Researcher: The surface this nanobody covers is a mostly helical face of a CdiI immunity protein domain-containing protein from Gammaproteobacteria.

The target reads: MESYKLIKSVLGGIYGAQLGLDDEEAIAAFRKDLQHEPFRKGIETELKKAFGDESLSWEKLMDDCEVSFFETEEEAKSVAKEFLWDVVFPAD

The starting binder reads: AVQLQASGGGFVQPGGSLRLSCAASGFTSSLDDDGWFRQAPGKEREFVSYILFSVGFAYYADSVKGRFTISRDNSKNTVYLQMNSLRAEDTATYYCAKETTEIPPGITDYELYWGQGTQVTVSS

Structure prediction before any mutation:
Amino acid sequence: MESYKLIKSVLGGIYGAQLGLDDEEAIAAFRKDLQHEPFRKGIETELKKAFGDESLSWEKLMDDCEVSFFETEEEAKSVAKEFLWDVVFPAD
Amino acid sequence: AVQLQASGGGFVQPGGSLRLSCAASGFTSSLDDDGWFRQAPGKEREFVSYILFSVGFAYYADSVKGRFTISRDNSKNTVYLQMNSLRAEDTATYYCAKETTEIPPGITDYELYWGQGTQVTVSS
Repeated sequence: MESYKLIKSVLGGIYGAQLGLDDEEAIAAFRKDLQHEPFRKGIETELKKAFGDESLSWEKLMDDCEVSFFETEEEAKSVAKEFLWDVVFPAD
Repeated sequence: AVQLQASGGGFVQPGGSLRLSCAASGFTSSLDDDGWFRQAPGKEREFVSYILFSVGFAYYADSVKGRFTISRDNSKNTVYLQMNSLRAEDTATYYCAKETTEIPPGITDYELYWGQGTQVTVSS
């Protein structure tokens, strides 16, 4: 159905623990990919849907993509906001 | 030494197919992204395709969308461009490029390393 495939690709391919990147390195890699407009537009669209999707569990998604385990949905969503939303839509 | 070797060009009739290869050596990062560009005589080099390997995302110039497919075989450190339904307008020297990652991404220009070109000629 709605798979959030670009979000999953970023979580698994950039923030996945197997890459061994620290947060600064991962965010820099994500910013590099965001310079490619077709990718940026796709990610923006998915993030707007995902952060408004009450059926999406960030805890499960972050765990499935091997980013990290979080004990609460609130904590997982906060980290997802930092790693994804805040990078793509930085505050003025 | 860092090198990119583009190959697989040739002469083909309209409607035909070719597969270009770009072998990389001397690069140390698996986070690098790969691209194909082309230049026809008397024209500027133009974008053809890019692949953001870490996220598995590929995109194309409108003129080649649906006809060309970029892919990467990480085990061979090789990038491919499958070109189908070739047209006379696709005649050009094709160049592969590799874009390296920069740690503060907003401060410096990305380094594009270019391979030697390979000639593709589409003619009856």

Modeller: Every structure here is predicted, and every verdict on binding is computed from those models rather than measured. Numbering runs sequentially along each chain, without an antibody scheme. Each step modifies the incumbent, the best design so far.

Researcher: Take L52D with E99D. In CDR2, L52 rests against target D33, H36 and F39. In CDR3, E99 forms a salt bridge with target K32 and a hydrogen bond with H36.

Modeller: The modelled interface deteriorates sharply, leaving no reliable pose. A carboxylate at 52 may repel target D33, though the two swaps are not separated.

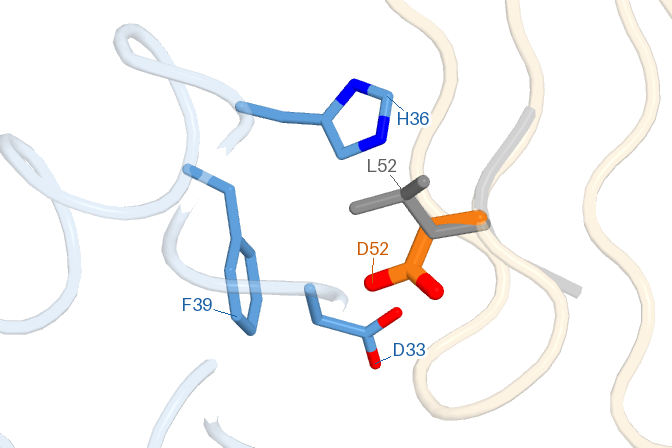
Binder swap L52D on the earlier pose near target D33, H36 and F39, with the old side chain gray, the new orange and the target blue. Here and below, any dashes link polar atoms that lie close in one sampled model; the text counts only contacts that most of the models share.

Researcher: What about E102T and T108V in CDR3? Neither old residue consistently touches the target.

Modeller: The score is essentially level, so the incumbent stays. V108 meets target A28 and binder I103 reaches target E25, apparently adding little.

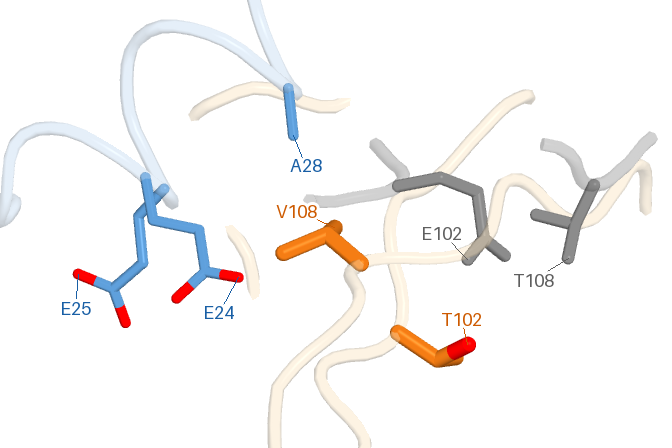
T108V and E102T, with target E24, E25 and A28.

Researcher: And S30R in CDR1 with P105G in CDR3? Again, neither has a steady contact.

Modeller: This variant outperforms in silico and becomes the incumbent. R30 hydrogen-bonds to the backbone of target L19, while G105 remains unengaged. Arginine's reach may help, but so might glycine's flexibility.

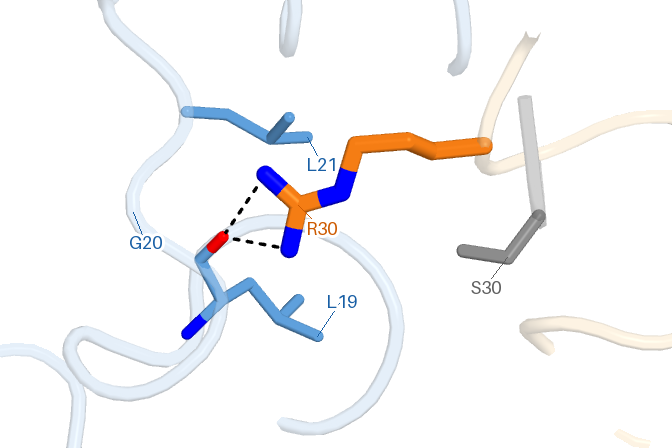
S30R, with target L19, G20 and L21.

Researcher: How does L52Q fare, replacing the leucine against target D33, H36 and F39?

Modeller: It is far inferior by the score, and the binder cannot be placed with confidence. Glutamine is uncharged, so added polarity alone probably disturbs the packing against those rings.

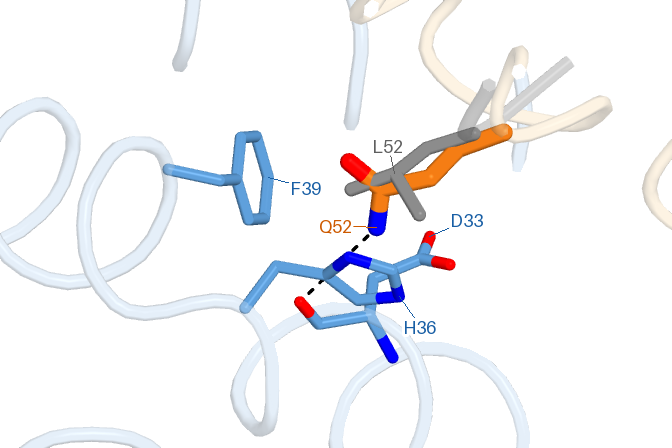
L52Q, with target D33, H36 and F39.

Researcher: This step pairs Y50G with E99R. Y50 in CDR2 leans on target H36, while E99 now touches target K32 and hydrogen-bonds to H36.

Modeller: The modelled interface deteriorates. G50 loses the contact, and R99 touches target K32 and bonds to Q35. Binder D33 gains a bond to target H36, and binder S54 one to target D33, but binder R30 and V55 lose their bonds to target L19 and S9. Either removing the ring or putting positive charge beside K32 could be responsible.

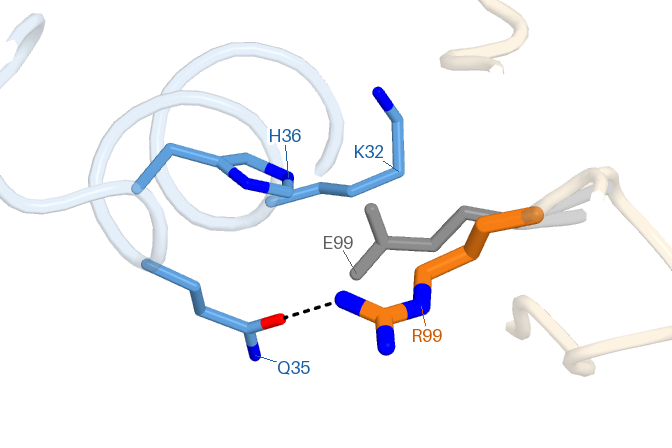
E99R, with target K32, Q35 and H36.

Researcher: Suppose E99R comes with S54F instead? S54 in CDR2 only grazes target S9, G13, I14 and D33.

Modeller: That is expected to be a weaker binder. F54 settles against target I14, L19 and A29, and R99 bonds to target H36, but the same R30 and V55 bonds disappear. Both losing pairs share E99R, which makes it suspect without isolating it.

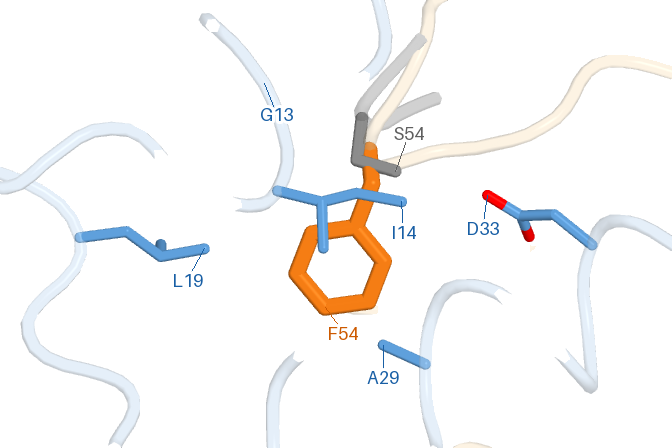
S54F, with target G13, I14, L19, A29 and D33.

Researcher: What of L52K, at the leucine touching target D33, H36 and F39?

Modeller: It underperforms badly in silico, with no dependable pose. Lysine could in principle pair with target D33, but hydrophobic fit seems to matter more here.

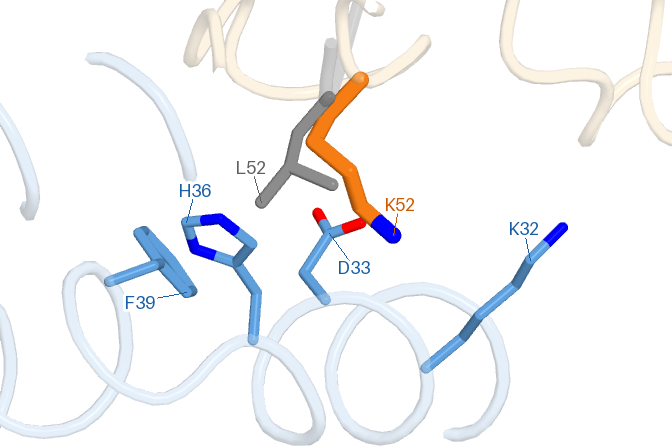
L52K, with target K32, D33, H36 and F39.

Researcher: And V55H? This CDR2 valine nestles among target S9, V10, I14 and F39, its backbone hydrogen-bonded to S9.

Modeller: The modelled interface deteriorates greatly. H55 keeps only a contact with S9, suggesting that its larger, polar ring fits this hydrophobic patch poorly. Contacts shift elsewhere too, and gains such as a salt bridge from binder E99 to target K32 do not compensate.

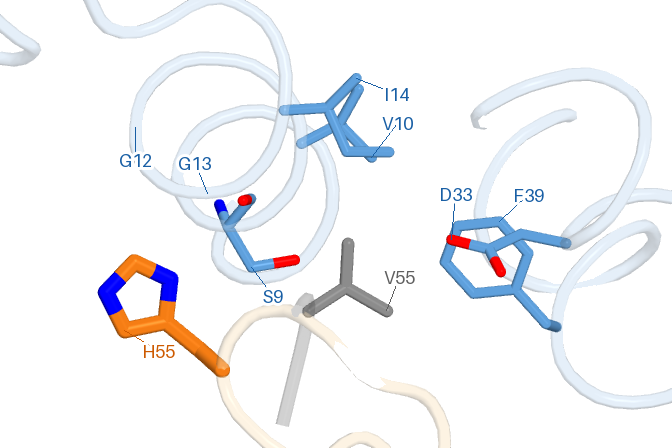
V55H, with target residues including S9, V10, I14 and F39.

Researcher: Consider T108D with Y110G in CDR3. T108 currently touches target E24 and A28, and Y110 lies against target A28, A29 and K32.

Modeller: It roughly ties in silico, and neither swap is kept. Both positions disengage, and binder L31, V55 and E99 lose hydrogen bonds. The contacts do not explain the tie, though it suggests that both old side chains are dispensable.

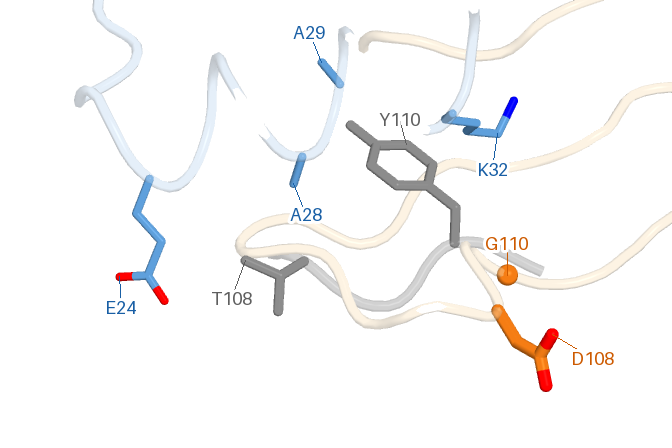
Y110G and T108D, with target E24, A28, A29 and K32.

Researcher: What happens with F53G, at a CDR2 residue with no stable target contact?

Modeller: The modelled interface improves, and the swap is carried forward. G53 has no steady contact either, but binder S54 now bonds to target D33. R30 moves its bond to the backbone of target G13 and lies along L19, while binder L31 and V55 lose backbone bonds. Perhaps glycine lets the loop seat its neighbours more comfortably.

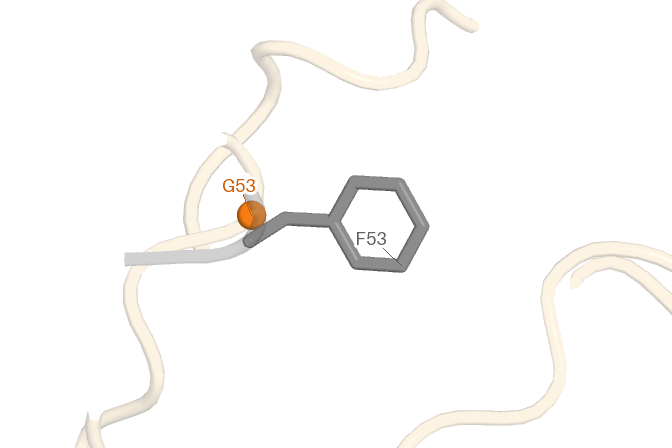
F53G, with no target residue near enough to draw.

Researcher: How about V55I, adding one carbon where valine meets target S9, V10, I14 and F39?

Modeller: It is inferior by the score. Isoleucine touches the same residues, so the contacts offer no explanation; the space may simply be tight.

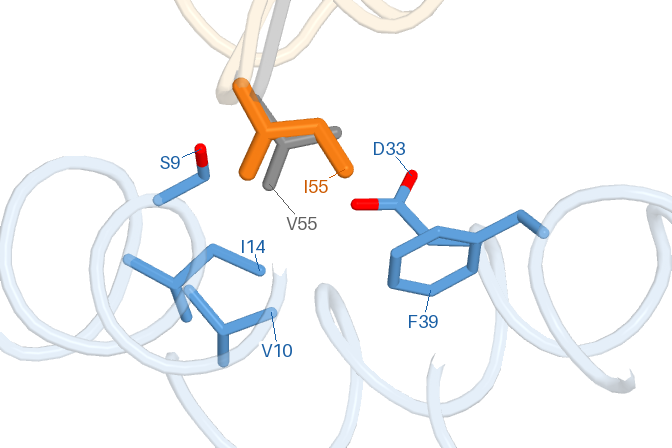
V55I, with target S9, V10, I14, D33 and F39.

Researcher: And V55N, against that same patch?

Modeller: A much weaker binder is expected. N55 retains only target S9. Asparagine is close to valine in size, so its polarity is the likely problem.

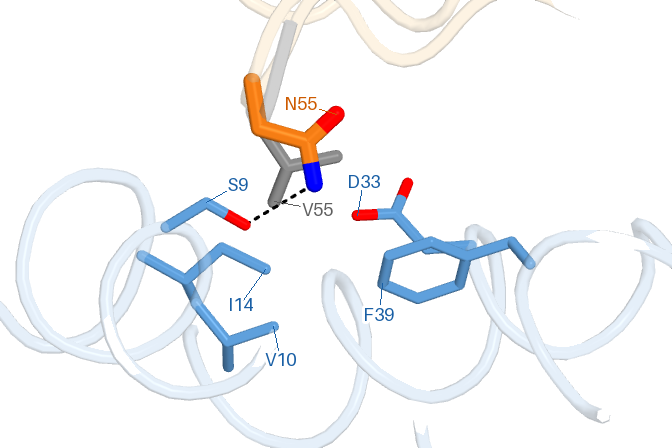
V55N, with target S9, V10, I14, D33 and F39.

Researcher: This step combines L52Y and Y59L. L52 sits against target D33, H36 and F39, while Y59 in CDR2 hydrogen-bonds to target H36 and touches H36 and P38.

Modeller: The pair underperforms heavily in silico, and no trustworthy pose emerges. Tyrosine may be too bulky at 52, and leucine at 59 lacks the bonding hydroxyl. Either could contribute.

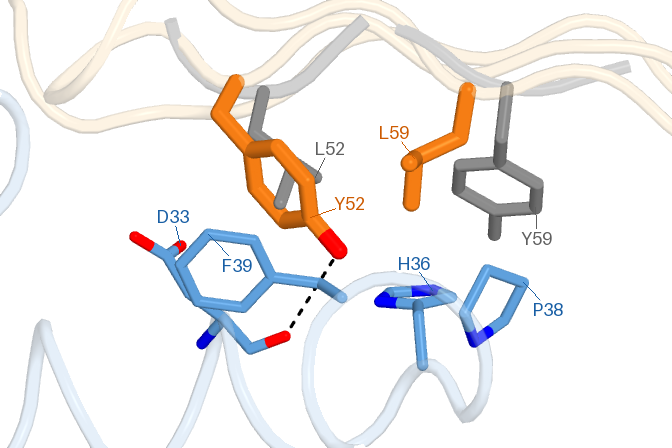
L52Y and Y59L, with target D33, H36, P38 and F39.

Researcher: What does L52Q do now that G53 is next door? The leucine's contacts are unchanged.

Modeller: It is again far inferior by the score. This time there is a pose: Q52 touches target D33 and H36 and bonds to that aspartate's backbone, but loses F39. Binder R30 and Y59 also lose their hydrogen bonds. A polar link apparently cannot replace leucine's packing.

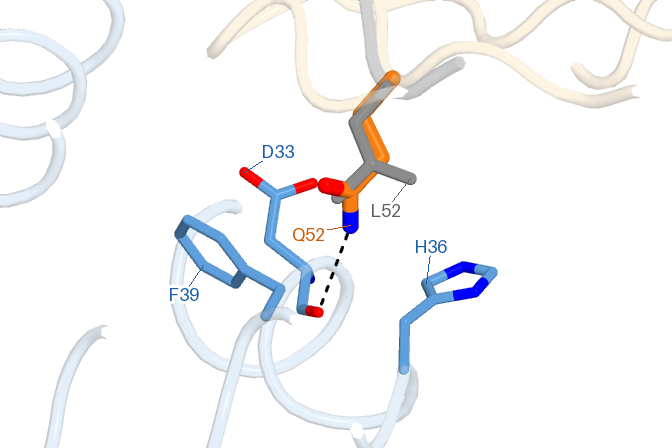
L52Q, with target D33, H36 and F39.

Researcher: And Y110E, where the tyrosine now touches only target K32?

Modeller: It is superior by the score and becomes the incumbent. E110 still touches K32, now joined by binder T101. Binder I103 meets target E25, and the backbone of G105 bonds to that glutamate. Negative charge may suit the lysine's surroundings, but E110 shows no salt bridge, so the benefit could come from CDR3 resettling.

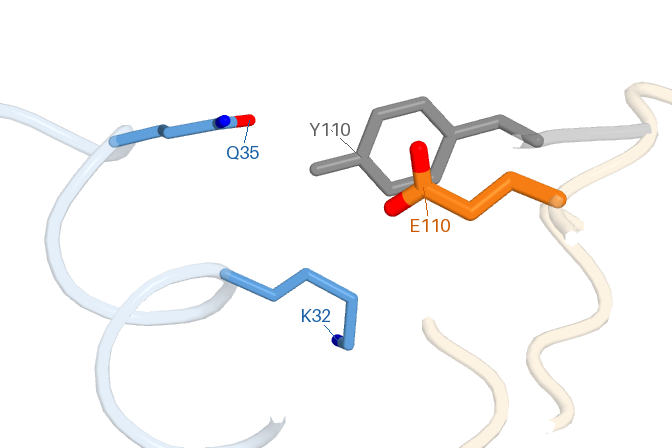
Y110E, with target K32 and Q35.

Researcher: What about F57Y with E110T? F57 in CDR2 covers target L6, P38 and F39, and E110 rests on target K32.

Modeller: The modelled interface holds about steady, so the incumbent remains. Y57 keeps the ring's contacts and adds a bond to the backbone of target P38, while T110 only brushes K32. The swaps may each be neutral, or may cancel.

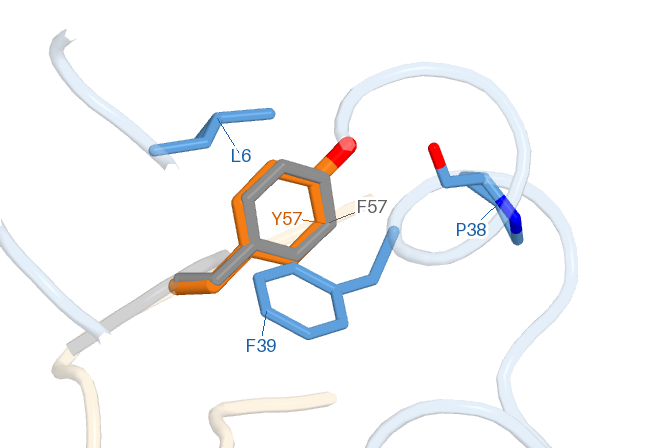
F57Y, with target L6, P38 and F39.

Researcher: Which design ranks highest overall?

Modeller: The one carrying S30R, F53G, P105G and Y110E. Its interface is confidently predicted, and it is expected to be a far stronger binder than the start.

Its sequence is: AVQLQASGGGFVQPGGSLRLSCAASGFTSRLDDDGWFRQAPGKEREFVSYILGSVGFAYYADSVKGRFTISRDNSKNTVYLQMNSLRAEDTATYYCAKETTEIPGGITDEELYWGQGTQVTVSS

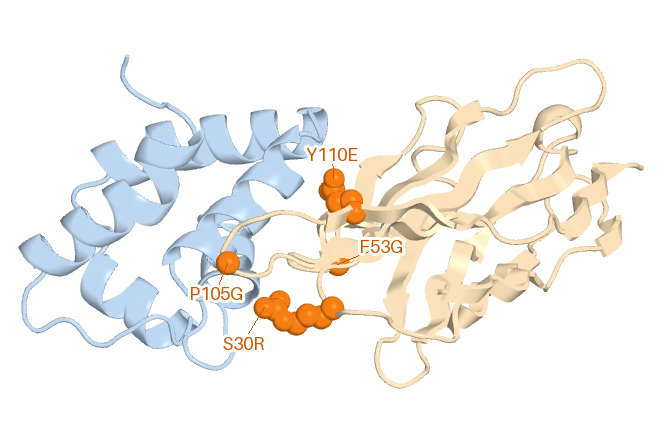
The final complex, with the target pale blue, the binder pale orange and side chains that differ from the start as orange spheres.

Researcher: So what does this target want from a binder?

Modeller: The predictions favor a closely fitted hydrophobic core in CDR2: leucine at 52 against target H36 and F39, and valine at 55 against target V10, I14 and F39. Aromatics surround it, with phenylalanine or possibly tyrosine at 57, and tyrosines at 50 and 59 beside target H36, though none of these is varied alone.

Around that core, they favor glycine at 53, glutamate at 110, and arginine at 30 together with glycine at 105. Acidic binder residues seem to suit target K32, which forms a salt bridge with binder D33. They argue against charged or polar side chains at 52, larger or polar ones at 55 and, less certainly, arginine at 99.